# Minibinder design review: a nuclease-related domain-containing protein from Bacilli

Target sequence: MLERSFAHQQLRALKWRLPLDDDSKYYLERLERGFEGENEFSEILASYNTCTSIHDFTFEIDGSTRQIDTVFLSNNECILFEVKNYIGDFIYKEDEFYVYHNMQKIPSPVRQVDEASSKFRELLQRIGVRKSVRHYVVFINEEFHLYNAPDHLSIITRAQLRRVLDNLARNRDAVSDTTLQLKEKLLAHNIKDTRPAQVIYQYDHLKKNVFCYNDGTPLHLSGRNSFSCETCDLKTSVKEIVLETARDFSVIFPTEKITVPALIDFSGGVLTKHNLQKVLTEECVRHNKGRGTHYTLR

Starting binder sequence: MTRLEQLMRTPRFRRALRRFRRFLERLRRRLPNREEYEVEAEYAENPDIGELVVFYGYLPSNRRRPWHLVVQFGRRDRDR

A model of the two together, with the target as the first chain:
């Protein structure tokens, strides 16, 4: 199950509460598309029981930091996947990738994963692990097309994905203890390096409400236990809205305690004391009773 | 040496602080009295989030309304 980076969570929490500058808006859009693709790939991988995986694996070797979207581990091998959620037409020419319609060159995802794979093999050598390593770029989006892709290129398109993964999983035993021990060794080297959101804000300038994430429409109660969006018709439970609001508060103000009065104010009074107390007590860790009551998220 | 003191030596910390001070200086130029902002930093650590530094920028005359910049650093303890 994937988690968003802190910078991603903070930008999502701020999106409808203040006007983000164009660079931040663009960055958030890339983070959303990237997470969507990686999460979809992760869900597909979770259907296979003959492998295990590490997502968002970041490691350091010789002062150089490398990040791999997915480390696939089976009893036989390690496979590194770089997941790209590109949309539209691209063309491969002279070992480079281009946007088809304007021929704008993009950084080669194949070269990127090849370089990361070389450093990953060095990591394995240093920790005393002898395992073969392969790598692929996965183009996860159904709307992706690449002209002139040679058949030797280490890429997998969405149309090929299940066939490739089925073949990797075919006639294999369940994940061994040795493979799980390798996973634990690798996780001990995992560095969760997230880039800062770099947004400067003041509490009074944040809009105080609860919002539909899809469109920013302020939400209001629809019945006893749900909120509804008048724009997209999505209904969301009071429980989900309270927890989302508490999480947003915590990533915007990470040194502040989560309290009922703080969340009432942060939501502009849309979340009531009763709803907040009920949900936070049931779903979070409560500290103190009476005066000084605050919560930490699970 | 405190963890905050260690982080203060990093290029990431210094760049973030310079950006934050430039932002506050632009605000100061618009004030009628040109009051100087003060900057404080607070370290926080959470196993799920990692290491954070929160920069606060405030006017001494109104400490209740600080500006915030949150900067995340990687976890050090997972290396050993």
């Amino acid at each position: 199950m994937l988690e968003r980076s802190f910078a991603h969570q903070q930008l999502r929490a701020l999106k409808w509460r203040l006007p983000l500058d164009d660079d931040s808006k663009y960055y958030l859009e890339r983070l959303e598309r990237g997470f969507e693709g990686e999460n979809e790939f992760s869900e597909i991988l979770a259907s296979y029981n003959t492998c295990t995986s590490i997502h968002d694996f970041t490691f350091e070797i010789d002062g150089s930091t490398r990040q791999i979207d997915t480390v696939f581990l089976s009893n036989n091998e390690c496979i590194l996947f770089e997941v790209k959620n590109y949309i539209g037409d691209f063309i491969y020419k002279e070992d480079e990738f281009y946007v088809y319609h304007n021929m704008q060159k993009i950084p080669s995802p194949v070269r990127q994963v090849d370089e990361a794979s070389s450093k990953f093999r060095e990591l394995l050598q240093r920790i005393g692990v002898r395992k073969s390593v392969r790598h692929y770029v996965v183009f996860i989006n159904e709307e992706f097309h690449l002209y002139n892709a040679p058949d030797h290129l280490s890429i997998i398109t969405r149309a090929q994905l299940r066939r490739v993964l089925d073949n990797l999983a075919r006639n294999r035993d369940a994940v061994s203890d040795t493979t799980l021990q390798l996973k634990e060794k690798l996780l001990a080297h995992n560095i969760k390096d997230t880039r800062p959101a770099q947004v400067i804000y003041q509490y009074d300038h944040l809009k105080k409400n609860v919002f539909c994430y899809n469109d920013g429409t302020p939400l209001h109660l629809s019945g006893r236990n749900s909120f509804s969006c008048e724009t997209c018709d999505l209904k969301t439970s009071v429980k989900e809205i309270v927890l989302e609001t508490a999480r947003d508060f915590s990533v915007i103000f990470p040194t502040e305690k989560i309290t009922v009065p703080a969340l009432i104010d942060f939501s502009g009074g849309v979340l009531t004391k009763h709803n907040l107390q009920k949900v936070l007590t049931e779903e979070c860790v409560r500290h103190n009773k009476g005066r000084g009551t605050h919560y930490t998220l699970r | 040496m405190t963890r905050l003191e260690q982080l203060m030596r990093t290029p990431r910390f210094r760049r973030a602080l310079r950006r934050f001070r430039r932002f506050l200086e632009r605000l100061r130029r618009r004030l009628p009295n040109r009051e100087e902002y003060e900057v404080e930093a607070e370290y926080a650590e959470n196993p799920d989030i990692g290491e954070l530094v929160v920069f606060y920028g405030y006017l001494p005359s109104n400490r209740r309304r600080p500006w915030h910049l949150v900067v995340q650093f990687g976890r050090r303890d997972r290396d050993r």

All structures and binding effects described here were computed with a model, and none was measured.

## Helix 2

The first design placed F20->N in helix 2 of the starting binder and was far inferior by the score. Binder F20 had rested against target I200, whereas asparagine only grazed target Q198. The pose shifted, and binder V70 and Q72 left target F6. Although binder L27 reached target I200, the small polar side chain probably removed important hydrophobic support. The starting binder remained the baseline, the best design so far, which only an improvement could replace.

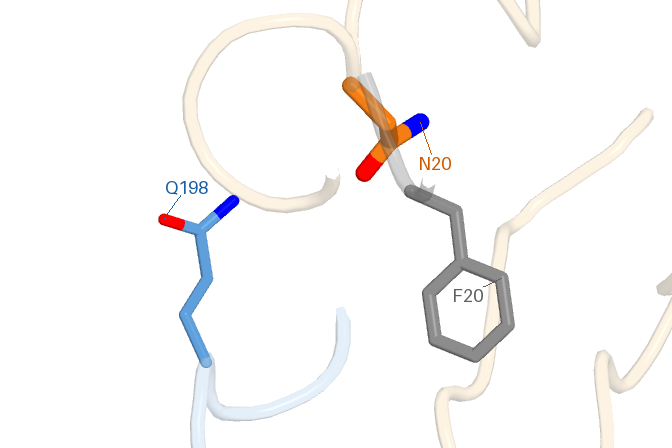
F20->N near target Q198, with the old binder overlaid on the new pose, the old side chain gray, the new one orange and target residues blue. The close-ups each come from a single predicted structure, whose polar contacts are dashed; the description keeps to bonds found in a majority of the models.

R12->I, in the same helix, left predicted affinity essentially unchanged and was not kept. Arginine had formed a salt bridge with target D193, while isoleucine made no lasting contact. That charge pair apparently contributed little, as is common where water competes for both partners.

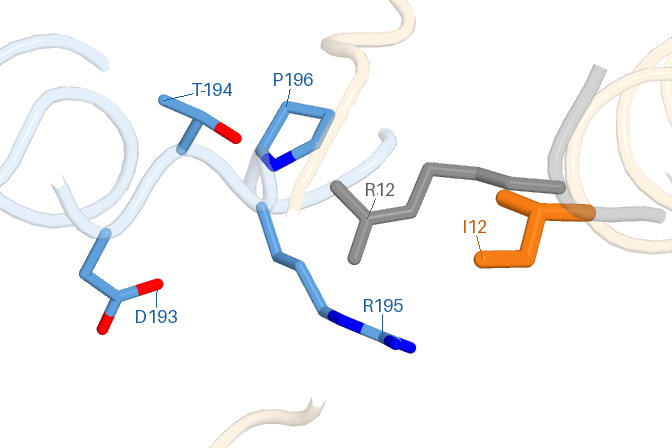
R12->I beside target D193, T194, R195 and P196.

## Strands 2 and 3 and the adjoining loops

Predicted affinity was lower with R12->L + H68->D + Q72->R, and the set was dropped. Binder L12 gave up the salt bridge and only brushed the target. On strand 3, D68 preserved the backbone hydrogen bond to target Y201 but lost histidine's packing against target F253. Binder R72 stayed on target F6, exchanging its contacts with target T194 for packing on K192 and a hydrogen bond to the D193 backbone. Since the salt bridge had seemed dispensable, the strand substitutions were the likelier cause, though neither was isolated.

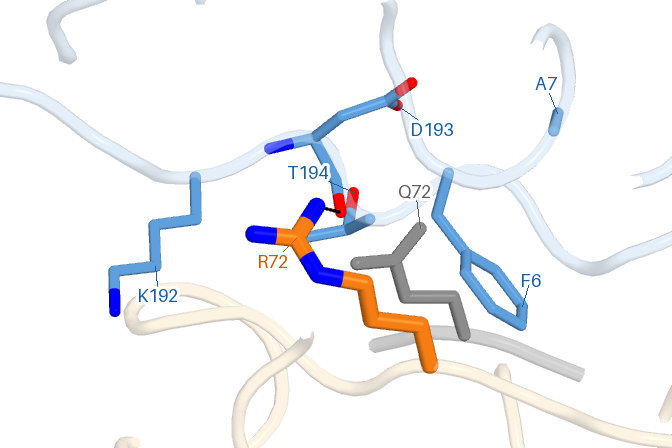
Q72->R among target F6, A7, K192, D193 and T194.

The design with L69->F + V70->T + D79->E was far inferior by the score and was discarded. Binder F69 touched target Q198 and I200 as leucine had, and loop position 79 stayed clear of the target. Binder V70 had lain against target F6 and P254, but threonine met P196 instead, in a shifted pose that also took binder Q72 off F6. A hydroxyl may be unwelcome in that nonpolar patch, although the combination left this unproven.

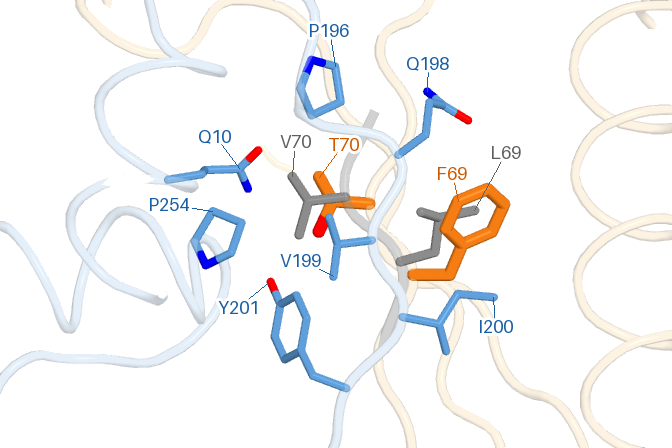
V70->T and L69->F with target Q10, P196, Q198, V199, I200, Y201 and P254.

With I49->L on strand 2, the score was comparable and the baseline stood. Both isomers packed against target F6, suggesting that either shape could cover the ring. Binder R75 also came near the like-charged target K192, at no evident net cost.

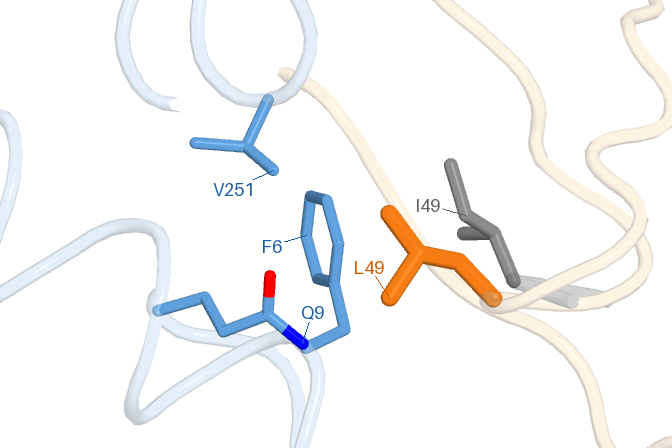
I49->L near target F6, Q9 and V251.

D79->S made no appreciable difference to predicted affinity and was not retained. Neither side chain engaged the target steadily, so removing the charge from the binder's tail probably had little to affect.

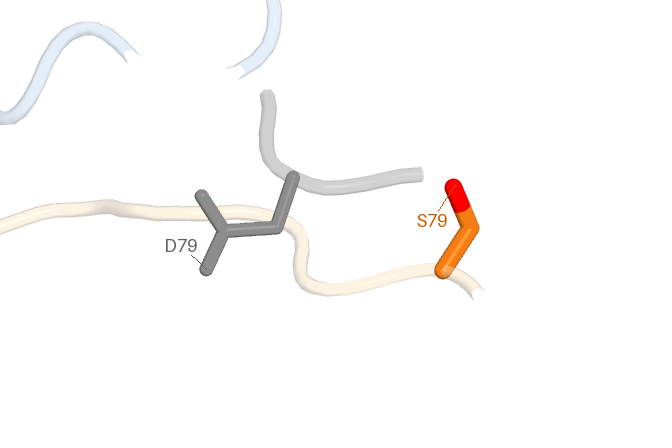
D79->S, with the old binder overlaid on the new pose and no target residue close enough to draw.

Combining R19->L + R65->Y + L69->V gave much lower predicted affinity, so the baseline was unchanged. Binder R19 had packed against and hydrogen-bonded to target Q198, and leucine did neither. Binder Y65 kept the backbone hydrogen bond to target Q202 and packed on Y203 and D204, but could not replace arginine's salt bridge to D204. The shorter V69 reached target I200 but no longer Q198. The pose moved, again separating binder V70 and Q72 from target F6. Any of these losses could have contributed.

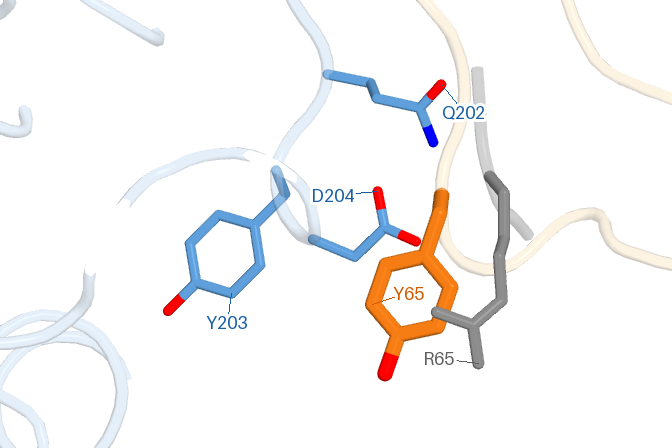
R65->Y alongside target Q202, Y203 and D204.

V70->I was inferior by the score and was set aside. Isoleucine touched target F6 and P254 just as valine had, so the contacts did not explain the decline. One possibility is that the space was too snug for an extra carbon.

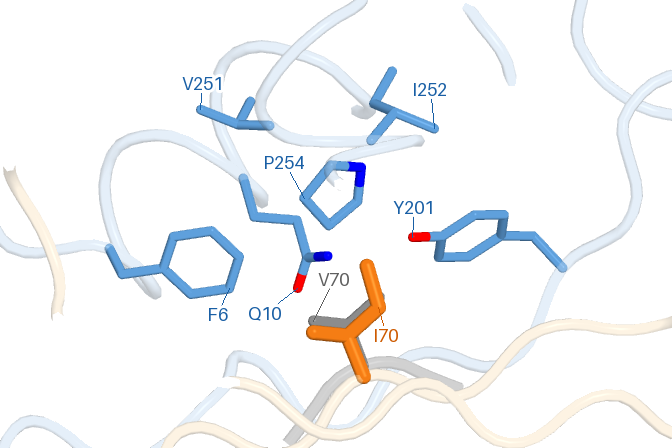
V70->I amid target F6, Q10, Y201, V251, I252 and P254.

Predicted affinity was far lower for I49->M + V54->L + L69->F, which was also abandoned. Binder M49 still met target F6, and L54 still met P254 and T255. However, binder F69 touched target I200 without Q198, and binder E42 lost its packing against target T255. Hydrophobic character was conserved throughout, so altered bulk and shape may have spoiled the fit, but no single substitution could be blamed.

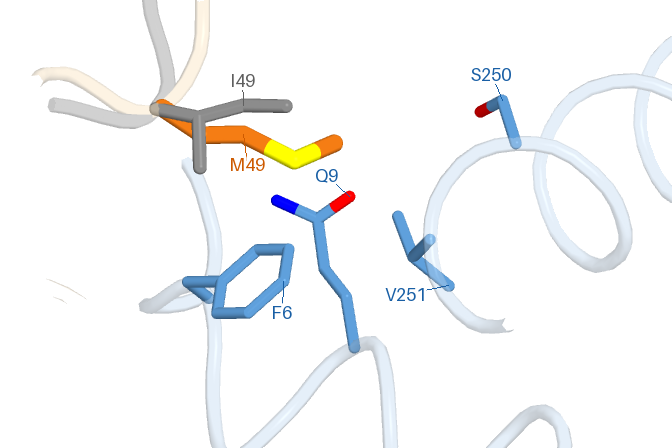
I49->M near target F6, Q9, S250 and V251.

D79->W scored on a par with the baseline and was not adopted. Unlike aspartate, the large indole reached target H55, and binder R12 gained packing against target T194. The additions brought no predicted benefit, perhaps because a mobile tail pays an entropic price to settle on a surface.

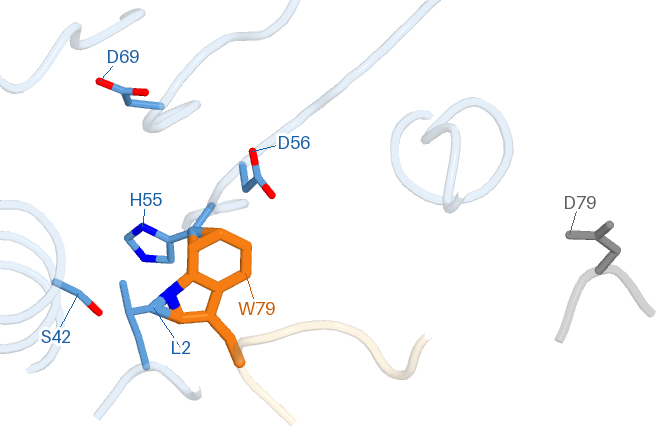
D79->W with target L2, S42, H55, D56 and D69, the old binder overlaid on the new pose.

## Helix 1 and the contacts along the sheet

M8->E, in helix 1, was superior by the score and became the new baseline. Neither methionine nor glutamate made a steady target contact, leaving the gain without a direct explanation. An acidic residue might have stabilized this arginine-rich binder or moderated its positive charge.

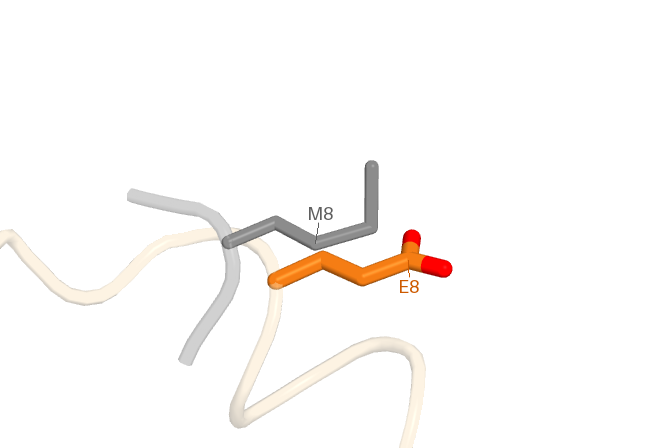
M8->E, with no target residue close enough to draw.

On that background, D48->E + I49->G + L69->I gave much lower predicted affinity and was not carried forward. Binder position 48 remained close to the like-charged target E3. Glycine at 49 made a backbone hydrogen bond to target T194 but had no side chain to cover F6, and binder I69 retained target I200 while losing Q198. In the shifted pose, binder N46 reached target F6 as V70 left it. Disrupted packing around F6 was a plausible cause, though glycine's effect was not tested alone.

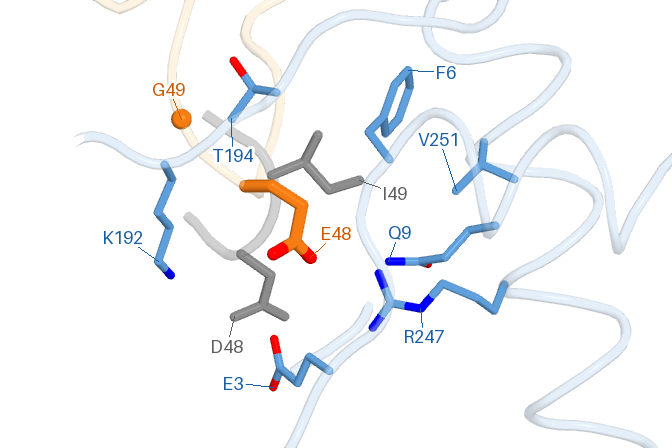
D48->E and I49->G with target E3, F6, Q9, K192, T194, R247 and V251.

Predicted affinity was higher with H68->Y, which joined M8->E in the baseline. Tyrosine preserved histidine's backbone hydrogen bond to target Y201 and its packing against Y201 and F253, while adding a hydrogen bond to target E256. The longer aromatic side chain seemed well matched to a site with rings along its flank and a carboxylate at its end. This also fitted the loss of F253 packing seen earlier with aspartate.

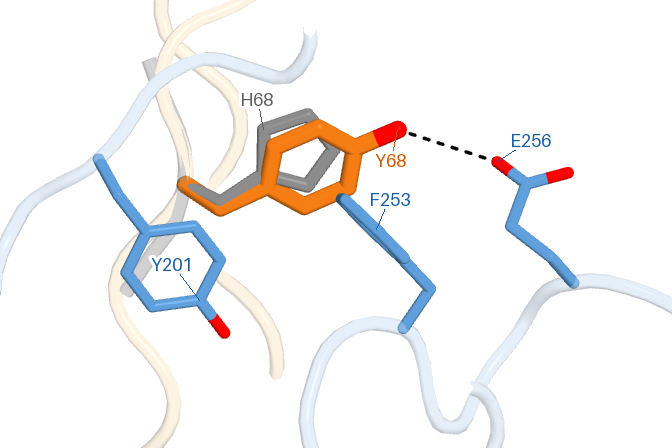
H68->Y with target Y201, F253 and E256.

Next came R19->F + A44->V + W67->Y, which was superior by the score and was adopted whole. Binder R19 had by then been packing against target Q198 and I200 and hydrogen-bonding to the Q198 backbone, and phenylalanine kept the packing without the bond. Binder V44, like alanine, only skimmed target P254 and T255. Binder Y67 retained target I200, Q202 and H205 but gave up Y201, while binder R65 gained packing against Q202. Another aromatic ring beside I200 may have helped, but the gain could be credited only to the set.

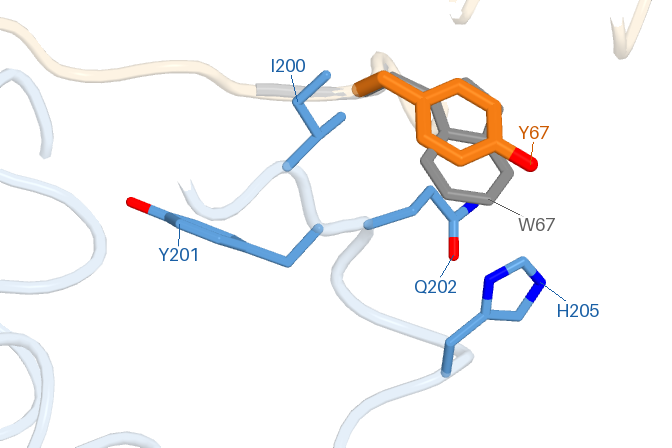
W67->Y against target I200, Y201, Q202 and H205.

E38->V, on strand 1, left the score about level and was not kept. Neither residue had a stable target contact, and binder R65 lost its packing against target Q202 without an apparent penalty.

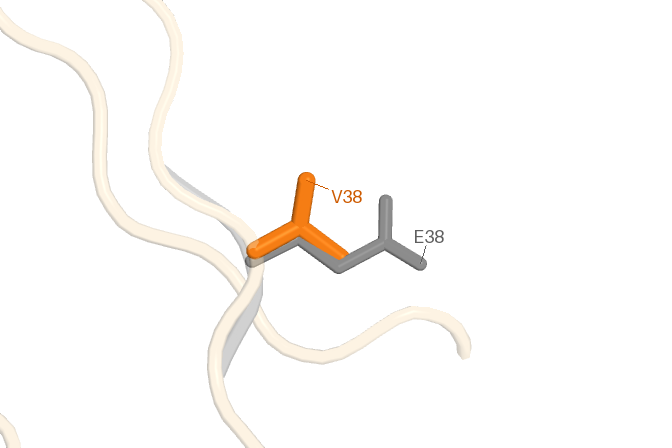
E38->V, with no target residue near enough to show.

For L69->Y, predicted affinity was similar and the baseline held. Tyrosine packed against target Q198 and I200 as leucine had, and binder V70 gained a backbone hydrogen bond to target Q10. Position 69 therefore accepted a ring on this background, which cautioned against blaming L69->F alone for the earlier declines.

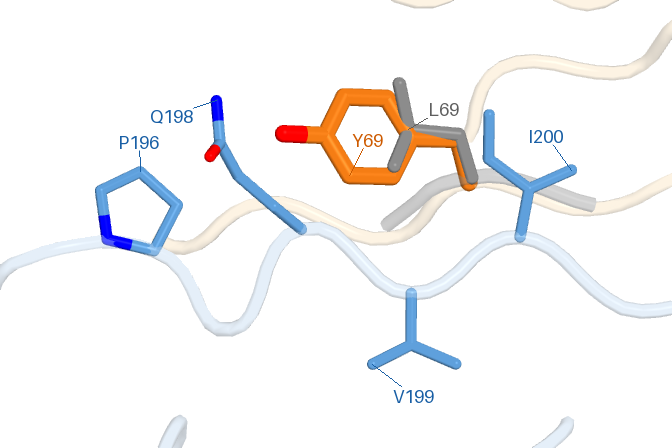
L69->Y beside target P196, Q198, V199 and I200.

## The interface as a whole

The best design carried M8->E + R19->F + A44->V + W67->Y + H68->Y. Its predicted affinity was much higher than that of the starting binder, and its interface was modelled with confidence.

Final binder sequence: MTRLEQLERTPRFRRALRFFRRFLERLRRRLPNREEYEVEAEYVENPDIGELVVFYGYLPSNRRRPYYLVVQFGRRDRDR

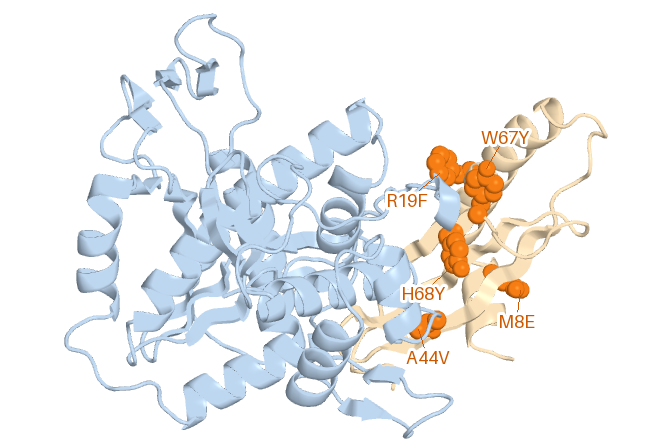
The final complex, with the target pale blue, the binder pale orange and side chains that differ from the start shown as orange spheres.

The predictions favor hydrophobic cover on two target patches. Around the loop bearing target Q198 and I200, the best binder used F19, F20, F23, Y67 and L69, with tyrosine an equal option at 69. Across target F6, P254 and T255, it used aliphatic side chains: isoleucine or leucine at 49, leucine at 52, and valine at 54 and 70. Between the patches, the predictions favor tyrosine at binder 68, pairing with the target Y201 backbone, packing against F253 and reaching E256.

Among polar contacts, binder R65 with target D204, and binder Y56 and Q72 with target T255 and T194, are reasonable to preserve, though none was tested alone. Glutamate at binder 8 was favored for unclear reasons, while the substitutions tried singly at 12, 38 and 79 made little difference.

The predictions argue against a small polar residue at binder 20 and against enlarging V70 even to isoleucine. Less certainly, because the evidence came from combinations, they discourage aspartate at 68 and substitutions that pull the binder's aliphatic side chains away from target F6.